A minibinder against 3-aminobutyryl-CoA ammonia lyase

The starting design was an 84-residue minibinder that lay against a bacterial 3-aminobutyryl-CoA ammonia lyase, using a strand, a helix and the loop between them. All the structures and binding changes here came from computation on predicted interfaces, and none was measured.

Target sequence, possibly a single domain of the enzyme: MVRESVLRYRMNKGHYAGGVVQPNIHLDIYGDVGTELCVLQDGDESLFASYENVEFLAPVYEGDYIEARGRIVKVGNSSRRCEFETYKVATPARRNGKPDAAESDVDVLDPPVLVARAVGTLVVKKPLQRGVQPSGVVKNRWD

Starting binder sequence: SEEKKREINEAKDRIIDLLVRGDIDEADRQLEELKKKFSLEELRAALFPDGVFTFTIKGKISPEHAKAVVKALGEVIHELLKEN

Folding the sequences together gives this model.
């Protein structure tokens, strides 16, 4: 059974010249996404054992909105192989060819731009595996 | 030139591999040799072809080591942009 986790962030702080965000932020986010995947799969937060083929394909800047996605692609005895992707989904209009836009103007990107990806392996030891958990995610709690 | 761009990007890949292996002193030495052999303009043109530095860590790596490698590369990127 393939599980998906999606987290969305606004990049509040650049780290480098031009407001570039330090790229290790993607790996921090993938830790959270992978943890949620293992909570749903096993009822345990897991141990993040390794990354493979980590790619940074485009920069992320202060004020960008990103969406990180993860899914389990292989369930081993104790291992959970996950694929992760980060997309830029919105960006300040002044950075998107509109230098005269208001500072608060933000363009939604359609399609979103793939900016990073990786493969990770998380481990849940057999005694800690509690089976697939109930879905507790509610898309809209106002209804 | 294309030959210079290829040579610089091959050096980038070797430096990343050294960082992944934990050989930081050799990675620093190779970065300094690269900076002696090529001008800042040549380095920027090869490493930032669209004004963007991209990189890949190939193979298996622990999460803590991956973050350390990525942080080290981010600092190199900052130094190259700062001298602009």
């Amino acid at each position: 059974m393939v599980r998906e986790s999606v987290l969305r962030y606004r990049m509040n702080k650049g780290h480098y010249a031009g407001g570039v965000v330090q790229p290790n932020i993607h790996l921090d986010i993938y830790g959270d996404v992978g943890t949620e995947l293992c909570v749903l799969q096993d009822g345990d937060e897991s141990l993040f054992a390794s990354y493979e083929n980590v790619e940074f394909l485009a920069p992320v800047y202060e004020g960008d909105y990103i969406e990180a996605r993860g899914r389990i692609v292989k369930v081993g005895n104790s291992s959970r192989r996950c694929e992760f992707e980060t997309y830029k989904v919105a960006t300040p209009a002044r950075r998107n060819g509109k230098p005269d836009a208001a500072e608060s103007d933000v363009d939604v990107l359609d399609p979103p731009v793939l900016v990073a990806r990786a493969v990770g392996t998380l481990v849940v030891k057999k005694p800690l595996q509690r089976g697939v958990q109930p879905s507790g995610v509610v898309k809209n709690r106002w209804d | 030139s294309e030959e210079k761009k290829r040579e610089i990007n091959e050096a980038k890949d070797r430096i990343i591999d050294l960082l992944v292996r934990g050989d930081i002193d050799e990675a620093d030495r190779q970065l300094e040799e690269l900076k002696k052999k090529f001008s800042l303009e040549e380095l920027r043109a090869a490493l930032f072809p669209d004004g963007v530095f991209t990189f890949t860590i190939k193979g298996k790596i622990s999460p803590e080591h991956a973050k350390a490698v990525v942080k080290a590369l981010g600092e190199v990127i900052h130094e190259l942009l700062k001298e602009n």

The binder's second strand ran alongside the target's stretch from N53 to P59. Binder F55 made a backbone hydrogen bond with target F56, and binder I57 did the same with target N53 and V54. In the following loop, binder I61 continued this pairing with target Y51. The binder's third helix then crossed the neighbouring surface, placing P63 against target F48 through Y51, K67 in a salt bridge with target D28, V70 on target P23, N24 and F56, and H78 on target Y16. Throughout, residues belong to the binder unless marked as the target's.

The first design carried H78->D, and its predicted affinity improved. The histidine had only rested against target Y16, whereas the aspartate kept that contact and added a hydrogen bond to the backbone of target A17. A short carboxylate is a good acceptor for an exposed backbone amide, which may be why it suited this loop. Further up the helix, K67 gained a backbone hydrogen bond to target N24, while a little packing was lost at T54 and K67. This became the running best.

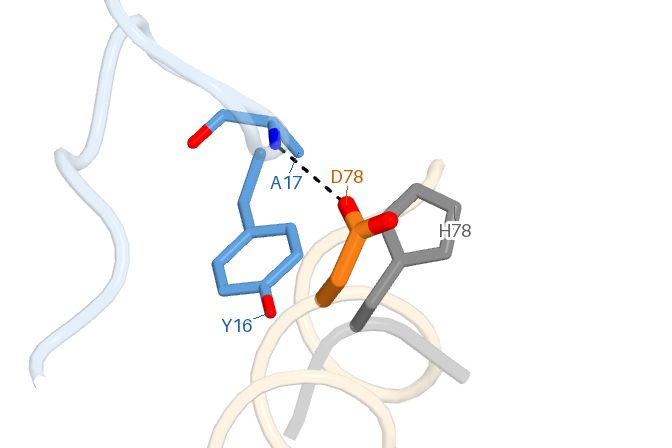
H78->D beside target Y16 and A17, with the old side chain in gray, the new one in orange and target residues in blue. Here and below, any dashes link polar atoms that lie close in one sampled model; only those that persist from model to model count as bonds in the text.

I57->R appeared highly detrimental to predicted binding. The isoleucine had sat in the paired strand with its side chain against target V54, and with arginine there the binder could not be placed reliably. That left no new contacts to read, though a long, charged side chain was probably a poor match for a valine neighbour.

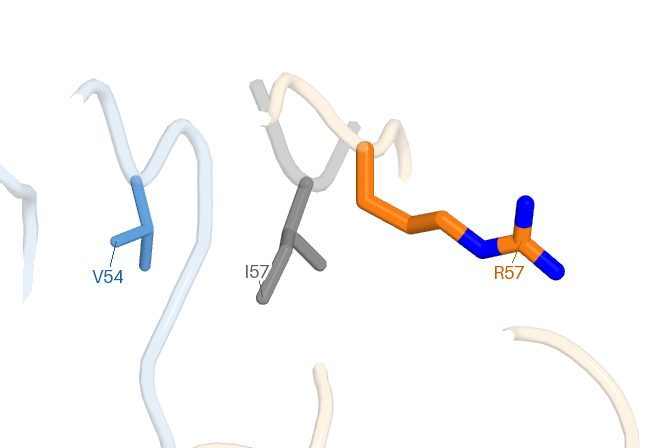
I57->R on the binder's strand, with target V54.

With I61->F, modelled binding weakened. The backbone hydrogen bond to target Y51 survived, but the phenylalanine did not pack against that tyrosine as the isoleucine had. P63 also lost touch with target S50, and K67 lost its bond to target N24, suggesting that a rigid ring in this loop disturbed the start of the helix.

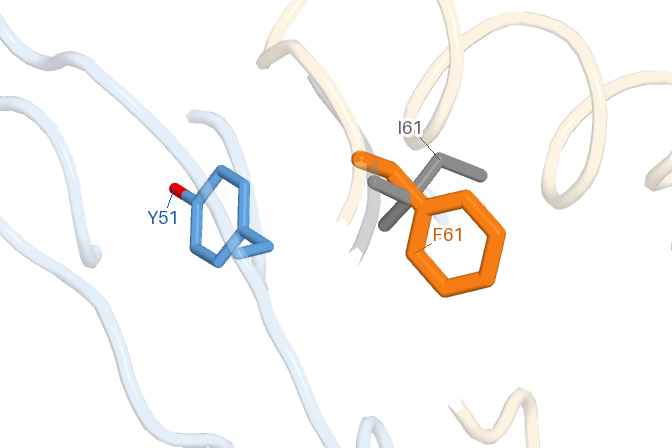
I61->F in the binder's loop, next to target Y51.

For binding to the target, D78->E was predicted to be detrimental. Glutamate carried the same charge and still lay against target Y16, but the hydrogen bond to the backbone of target A17 was gone, along with some packing at T56 and P63. The extra methylene presumably put the carboxylate in the wrong place, so charge alone did not seem to account for the aspartate's advantage.

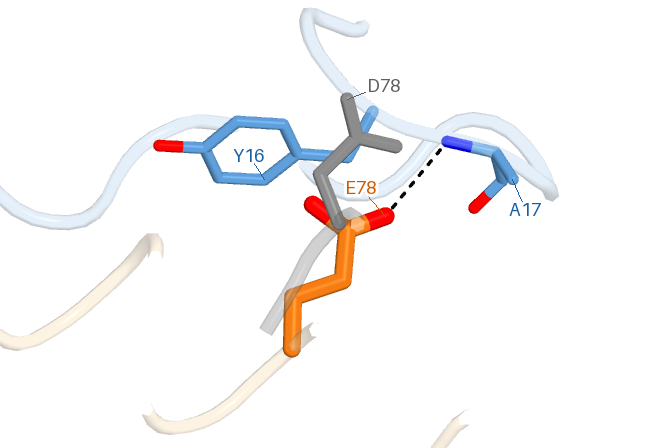
D78->E on the binder's helix, with target Y16 and A17.

Predicted affinity rose for I61->L. Leucine kept the backbone bond to target Y51 and gave up the isoleucine's direct packing, while A66 came into contact with that tyrosine. Moving the side-chain branch one carbon out from the backbone may have let the loop relax and the helix settle closer. Since phenylalanine had lost the same packing, that loss alone could not explain either result. L61 joined D78 in the running best.

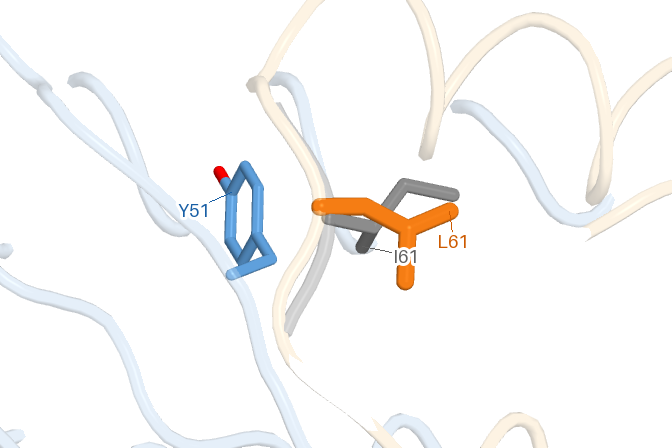
I61->L, shown with target Y51.

K67->S appeared to harm binding in the model. The lysine had lain along target L27 and formed a salt bridge with target D28. Serine kept the backbone bond to target N24 and added a side-chain hydrogen bond to it, but reached neither of the other two residues. The new bond apparently did not make up for what the longer side chain had supplied.

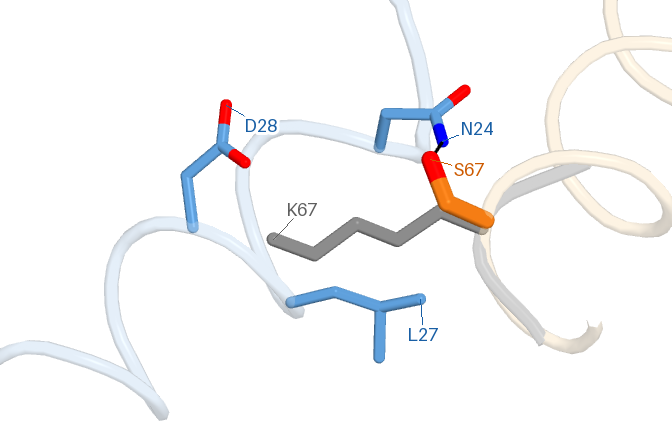
K67->S opposite target N24, L27 and D28.

With D78->H, which restored the original residue on the L61 background, computed binding weakened. This time the histidine touched both target Y16 and A17 and even made the hydrogen bond to the latter's backbone, so the local contacts did not explain the drop. The losses lay elsewhere: V52 left target P59, F55 left target P23, and K67 lost its bond to target N24. The larger residue may have changed how the whole binder was seated.

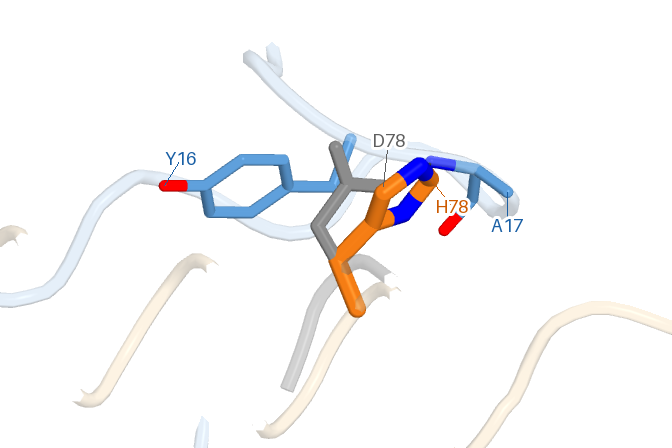
D78->H next to target Y16 and A17.

L61->D was predicted to be severely detrimental to binding. The backbone bond to target Y51 held, but K67 and K71 both lost their backbone bonds to target N24, although V70 gained contact with target F56. A carboxylate is costly to shield from water, and putting one where an aliphatic side chain had been may have unsettled the loop and the helix after it.

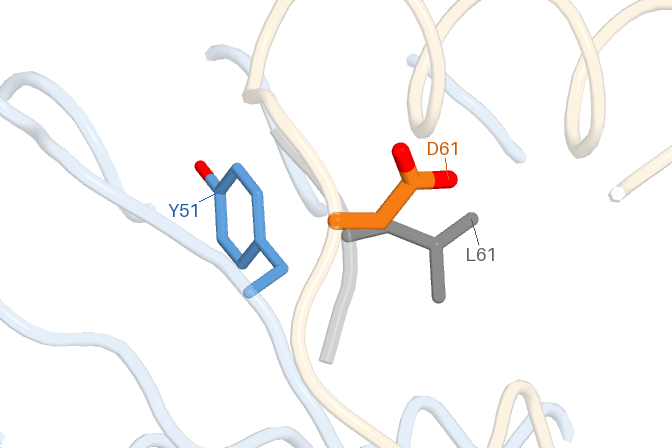
L61->D in the loop beside target Y51.

Predicted affinity was compromised by F55->W. In the running best, this strand phenylalanine packed against both target P23 and F56. Tryptophan retained the backbone pairing but made neither side-chain contact. Nearby F53 picked up contacts with target F56, A58 and P59, yet the design still fell behind, probably because the indole was too large for the space the phenyl ring had filled.

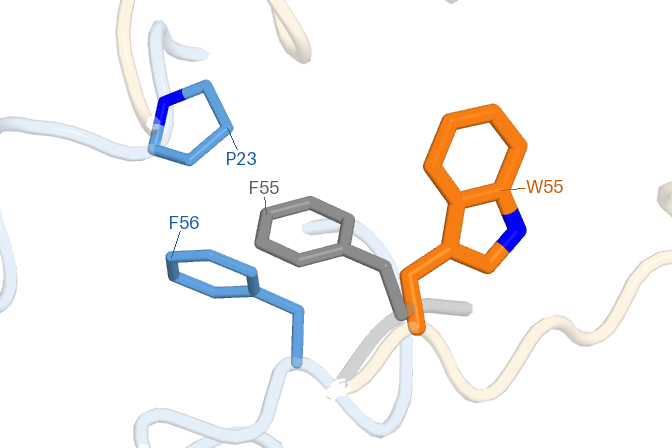
F55->W with target P23 and F56.

E75->T appeared unfavourable for modelled binding. Both residues only grazed target Y16 from the helix, so the direct contacts offered little explanation. Elsewhere, V52 came off target P59, V70 came off target L27, and the bond from K67 to target N24 disappeared. Threonine is beta-branched and a poorer helix former than glutamate, which could have had such an indirect effect.

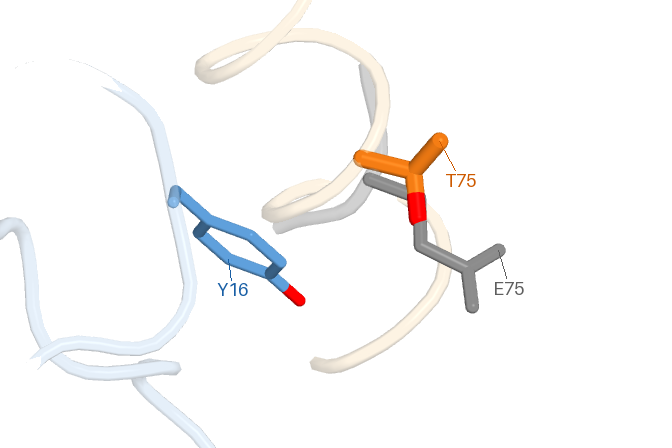
E75->T on the helix near target Y16.

With L81->Y, binding was expected to weaken. The leucine sat at the rim of the interface, just brushing target A17 and V20, and the tyrosine brushed only the alanine. V52 gained contact with target A58, but F55 lost target P23 and P63 lost target S50. The larger ring found no new surface of its own and may have nudged the binder out of position.

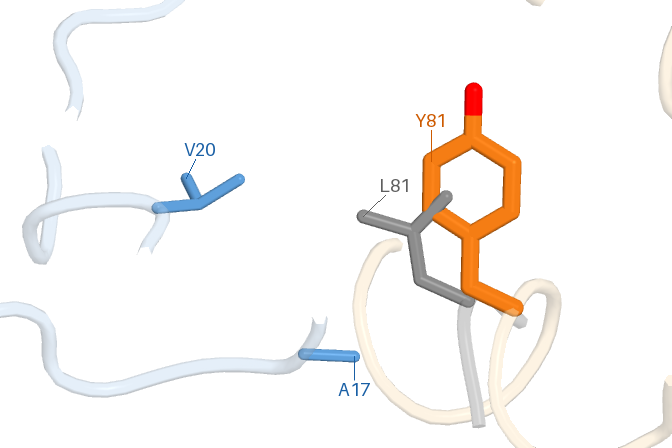
L81->Y with target A17 and V20.

For binding to the target, F55->Q was strongly detrimental in the prediction. No dependable bound arrangement emerged once the ring that had spanned target P23 and F56 was replaced by a polar amide. Glutamine can make the same backbone bonds in principle, so the strand pairing probably needed hydrophobic packing to support it.

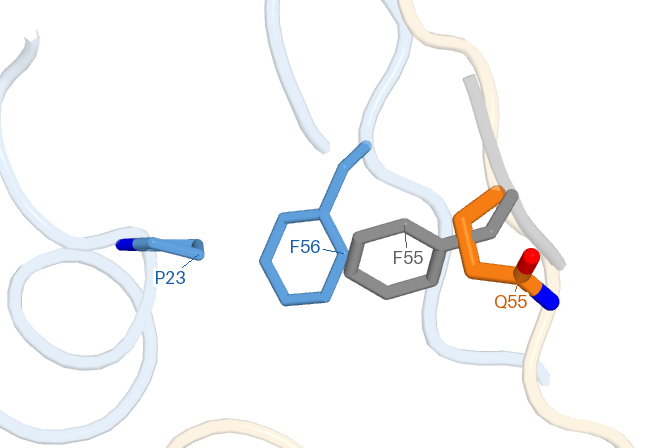
F55->Q on the strand, with target P23 and F56.

Computed affinity improved with K67->H. Histidine gave up the salt bridge to target D28, but kept the packing on target L27 and the backbone bond to target N24, and added a side-chain hydrogen bond to that asparagine. It thus combined the bond serine had made with the packing serine had lacked, a plausible reason for their opposite outcomes. The salt bridge was evidently dispensable. The running best now carried L61, H67 and D78.

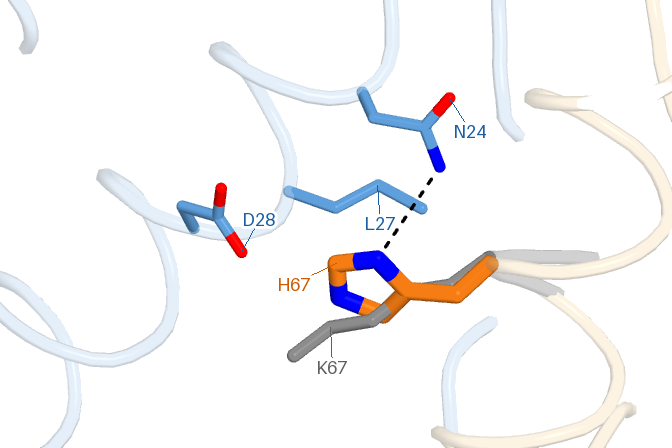
K67->H facing target N24, L27 and D28.

L61->F, made on this new background, appeared detrimental to predicted binding. The backbone bond to target Y51 persisted and V70 gained contact with target F56, but I57 no longer packed against target V54. Phenylalanine had now done worse than both isoleucine and leucine, each time with losses at other positions, as though the loop could not house the ring without shifting its neighbours.

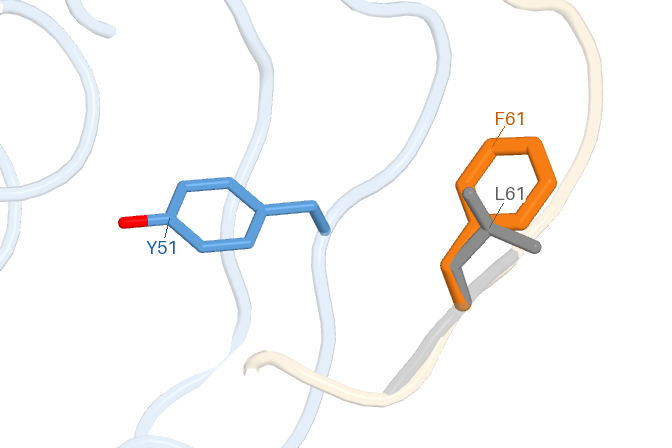
L61->F alongside target Y51.

With V70->I, modelled binding weakened sharply. The valine sat in the middle of the helix face, against target P23, N24 and L27. Isoleucine kept all of these and also reached target F56, while I57 lost its packing on target V54. One added methylene in an already snug site may have wedged the strand away from the target, despite the fuller contact locally.

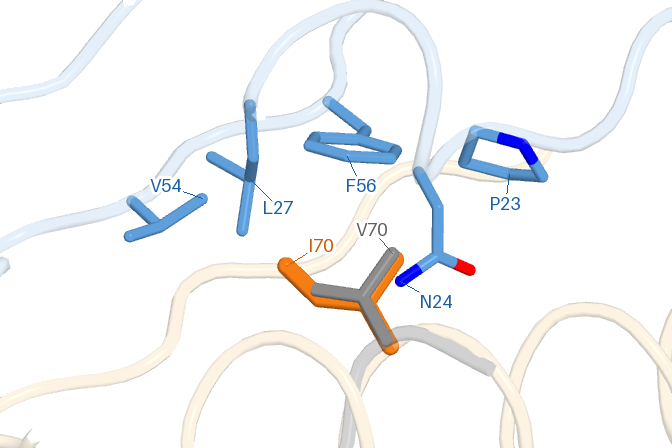
V70->I among target P23, N24, L27, V54 and F56.

For binding to the target, D50->N was predicted to be beneficial. Neither residue made a lasting contact with the target from this loop, so the effect seemed indirect. In the strand just beyond it, F53 now packed against target V20, P23 and P59, while T56 let go of target E55. Removing the charge may have altered the loop enough to bring that ring onto a hydrophobic patch. N50 was carried into the running best.

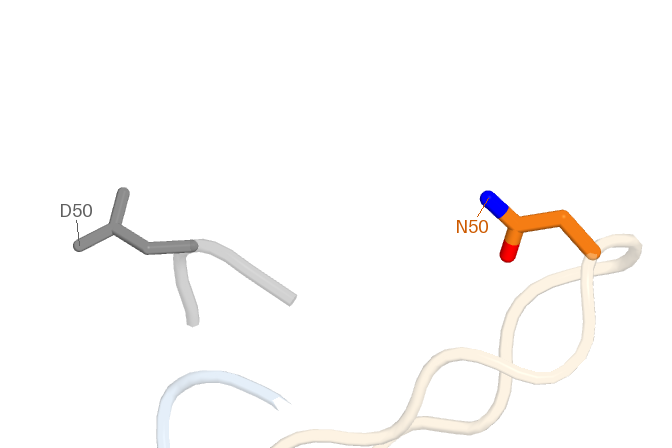
D50->N, with the old binder laid onto the new pose and no target residue near enough to draw.

Predicted affinity fell for T54->P. The threonine had packed against target L57, whereas the proline only skimmed target F56. T56 regained target E55, but F53 lost its hold on target V20, P23 and P59. Proline lacks an amide hydrogen and restricts the backbone, so it likely distorted the strand right beside that ring.

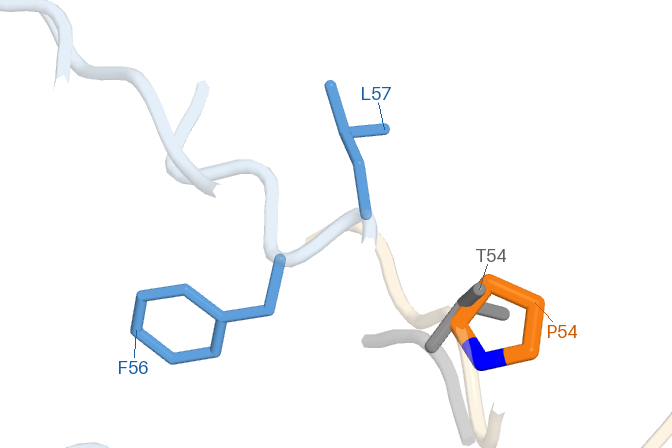
T54->P with target F56 and L57.

G74->Q appeared very damaging to computed binding. The glycine had made only glancing contact with target Y16 and P23. Glutamine packed against both, but F53 was again dislodged from its patch, which included that same proline. The absence of a side chain here had probably allowed the helix to approach closely while leaving room for F53.

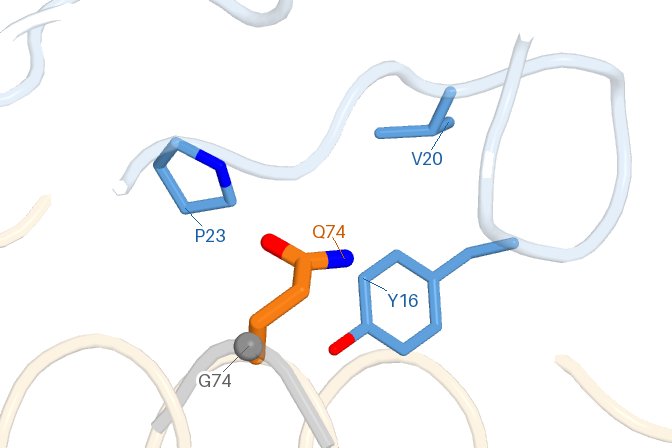
G74->Q on the helix, with target Y16, V20 and P23.

With F55->L, predicted binding weakened greatly. Leucine kept the backbone bond and the packing with target F56 but did not reach target P23. F53 also lost target V20 and P23, and V52 lost target P59, which a new backbone bond from G59 to target N53 did not offset. Taken with tryptophan and glutamine, this suggested that the site needed the size and shape of a phenyl ring as well as its hydrophobicity.

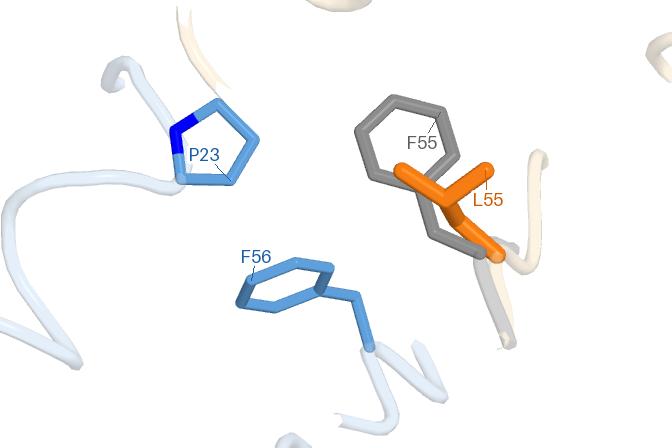
F55->L beside target P23 and F56.

The best design overall combined D50->N, I61->L, K67->H and H78->D. It was predicted to bind far better than the starting design, and its interface was modelled with confidence.

Final binder sequence: SEEKKREINEAKDRIIDLLVRGDIDEADRQLEELKKKFSLEELRAALFPNGVFTFTIKGKLSPEHAHAVVKALGEVIDELLKEN

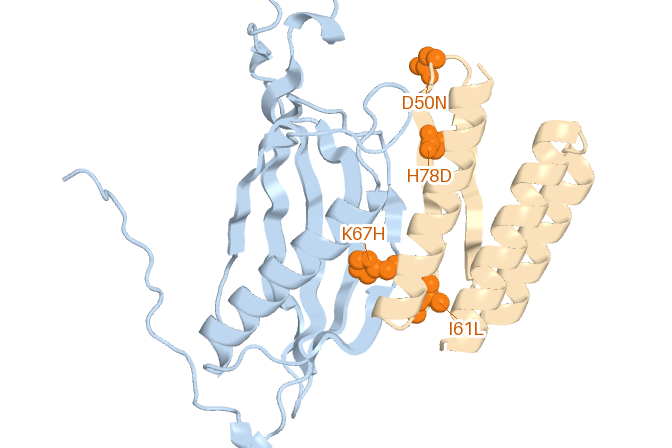
The whole final complex, with the target in pale blue, the binder in pale orange and the side chains that differ from the start as orange spheres.

Against this target, the predictions favoured a binder that paired its backbone with target Y51, N53, V54 and F56 and backed that pairing with closely fitted hydrophobic side chains. That meant phenylalanine at binder position 55 to span target P23 and F56, isoleucine at 57 against target V54, and leucine at 61 in the loop. It also meant F53 lying on target V20, P23 and P59, an arrangement that came with a neutral asparagine at 50. Along the helix, P63 and A66 covered target Y51, and the preferred residues were histidine at 67 to hydrogen-bond with target N24 while packing on target L27, valine at 70, glycine at 74, and a short aspartate at 78 to meet the backbone of target A17.

The predictions disfavoured charged or polar side chains at binder positions 55, 57 and 61, an aromatic ring at 61, and either a larger or a smaller hydrophobe at 55. They also went against proline at 54, a side chain as short as serine at 67, threonine at 75, and added bulk at 70, 74, 78 or 81. Several larger residues touched more of the target and still lowered predicted binding, so a new contact seemed worthwhile only when the strand and helix could both stay seated.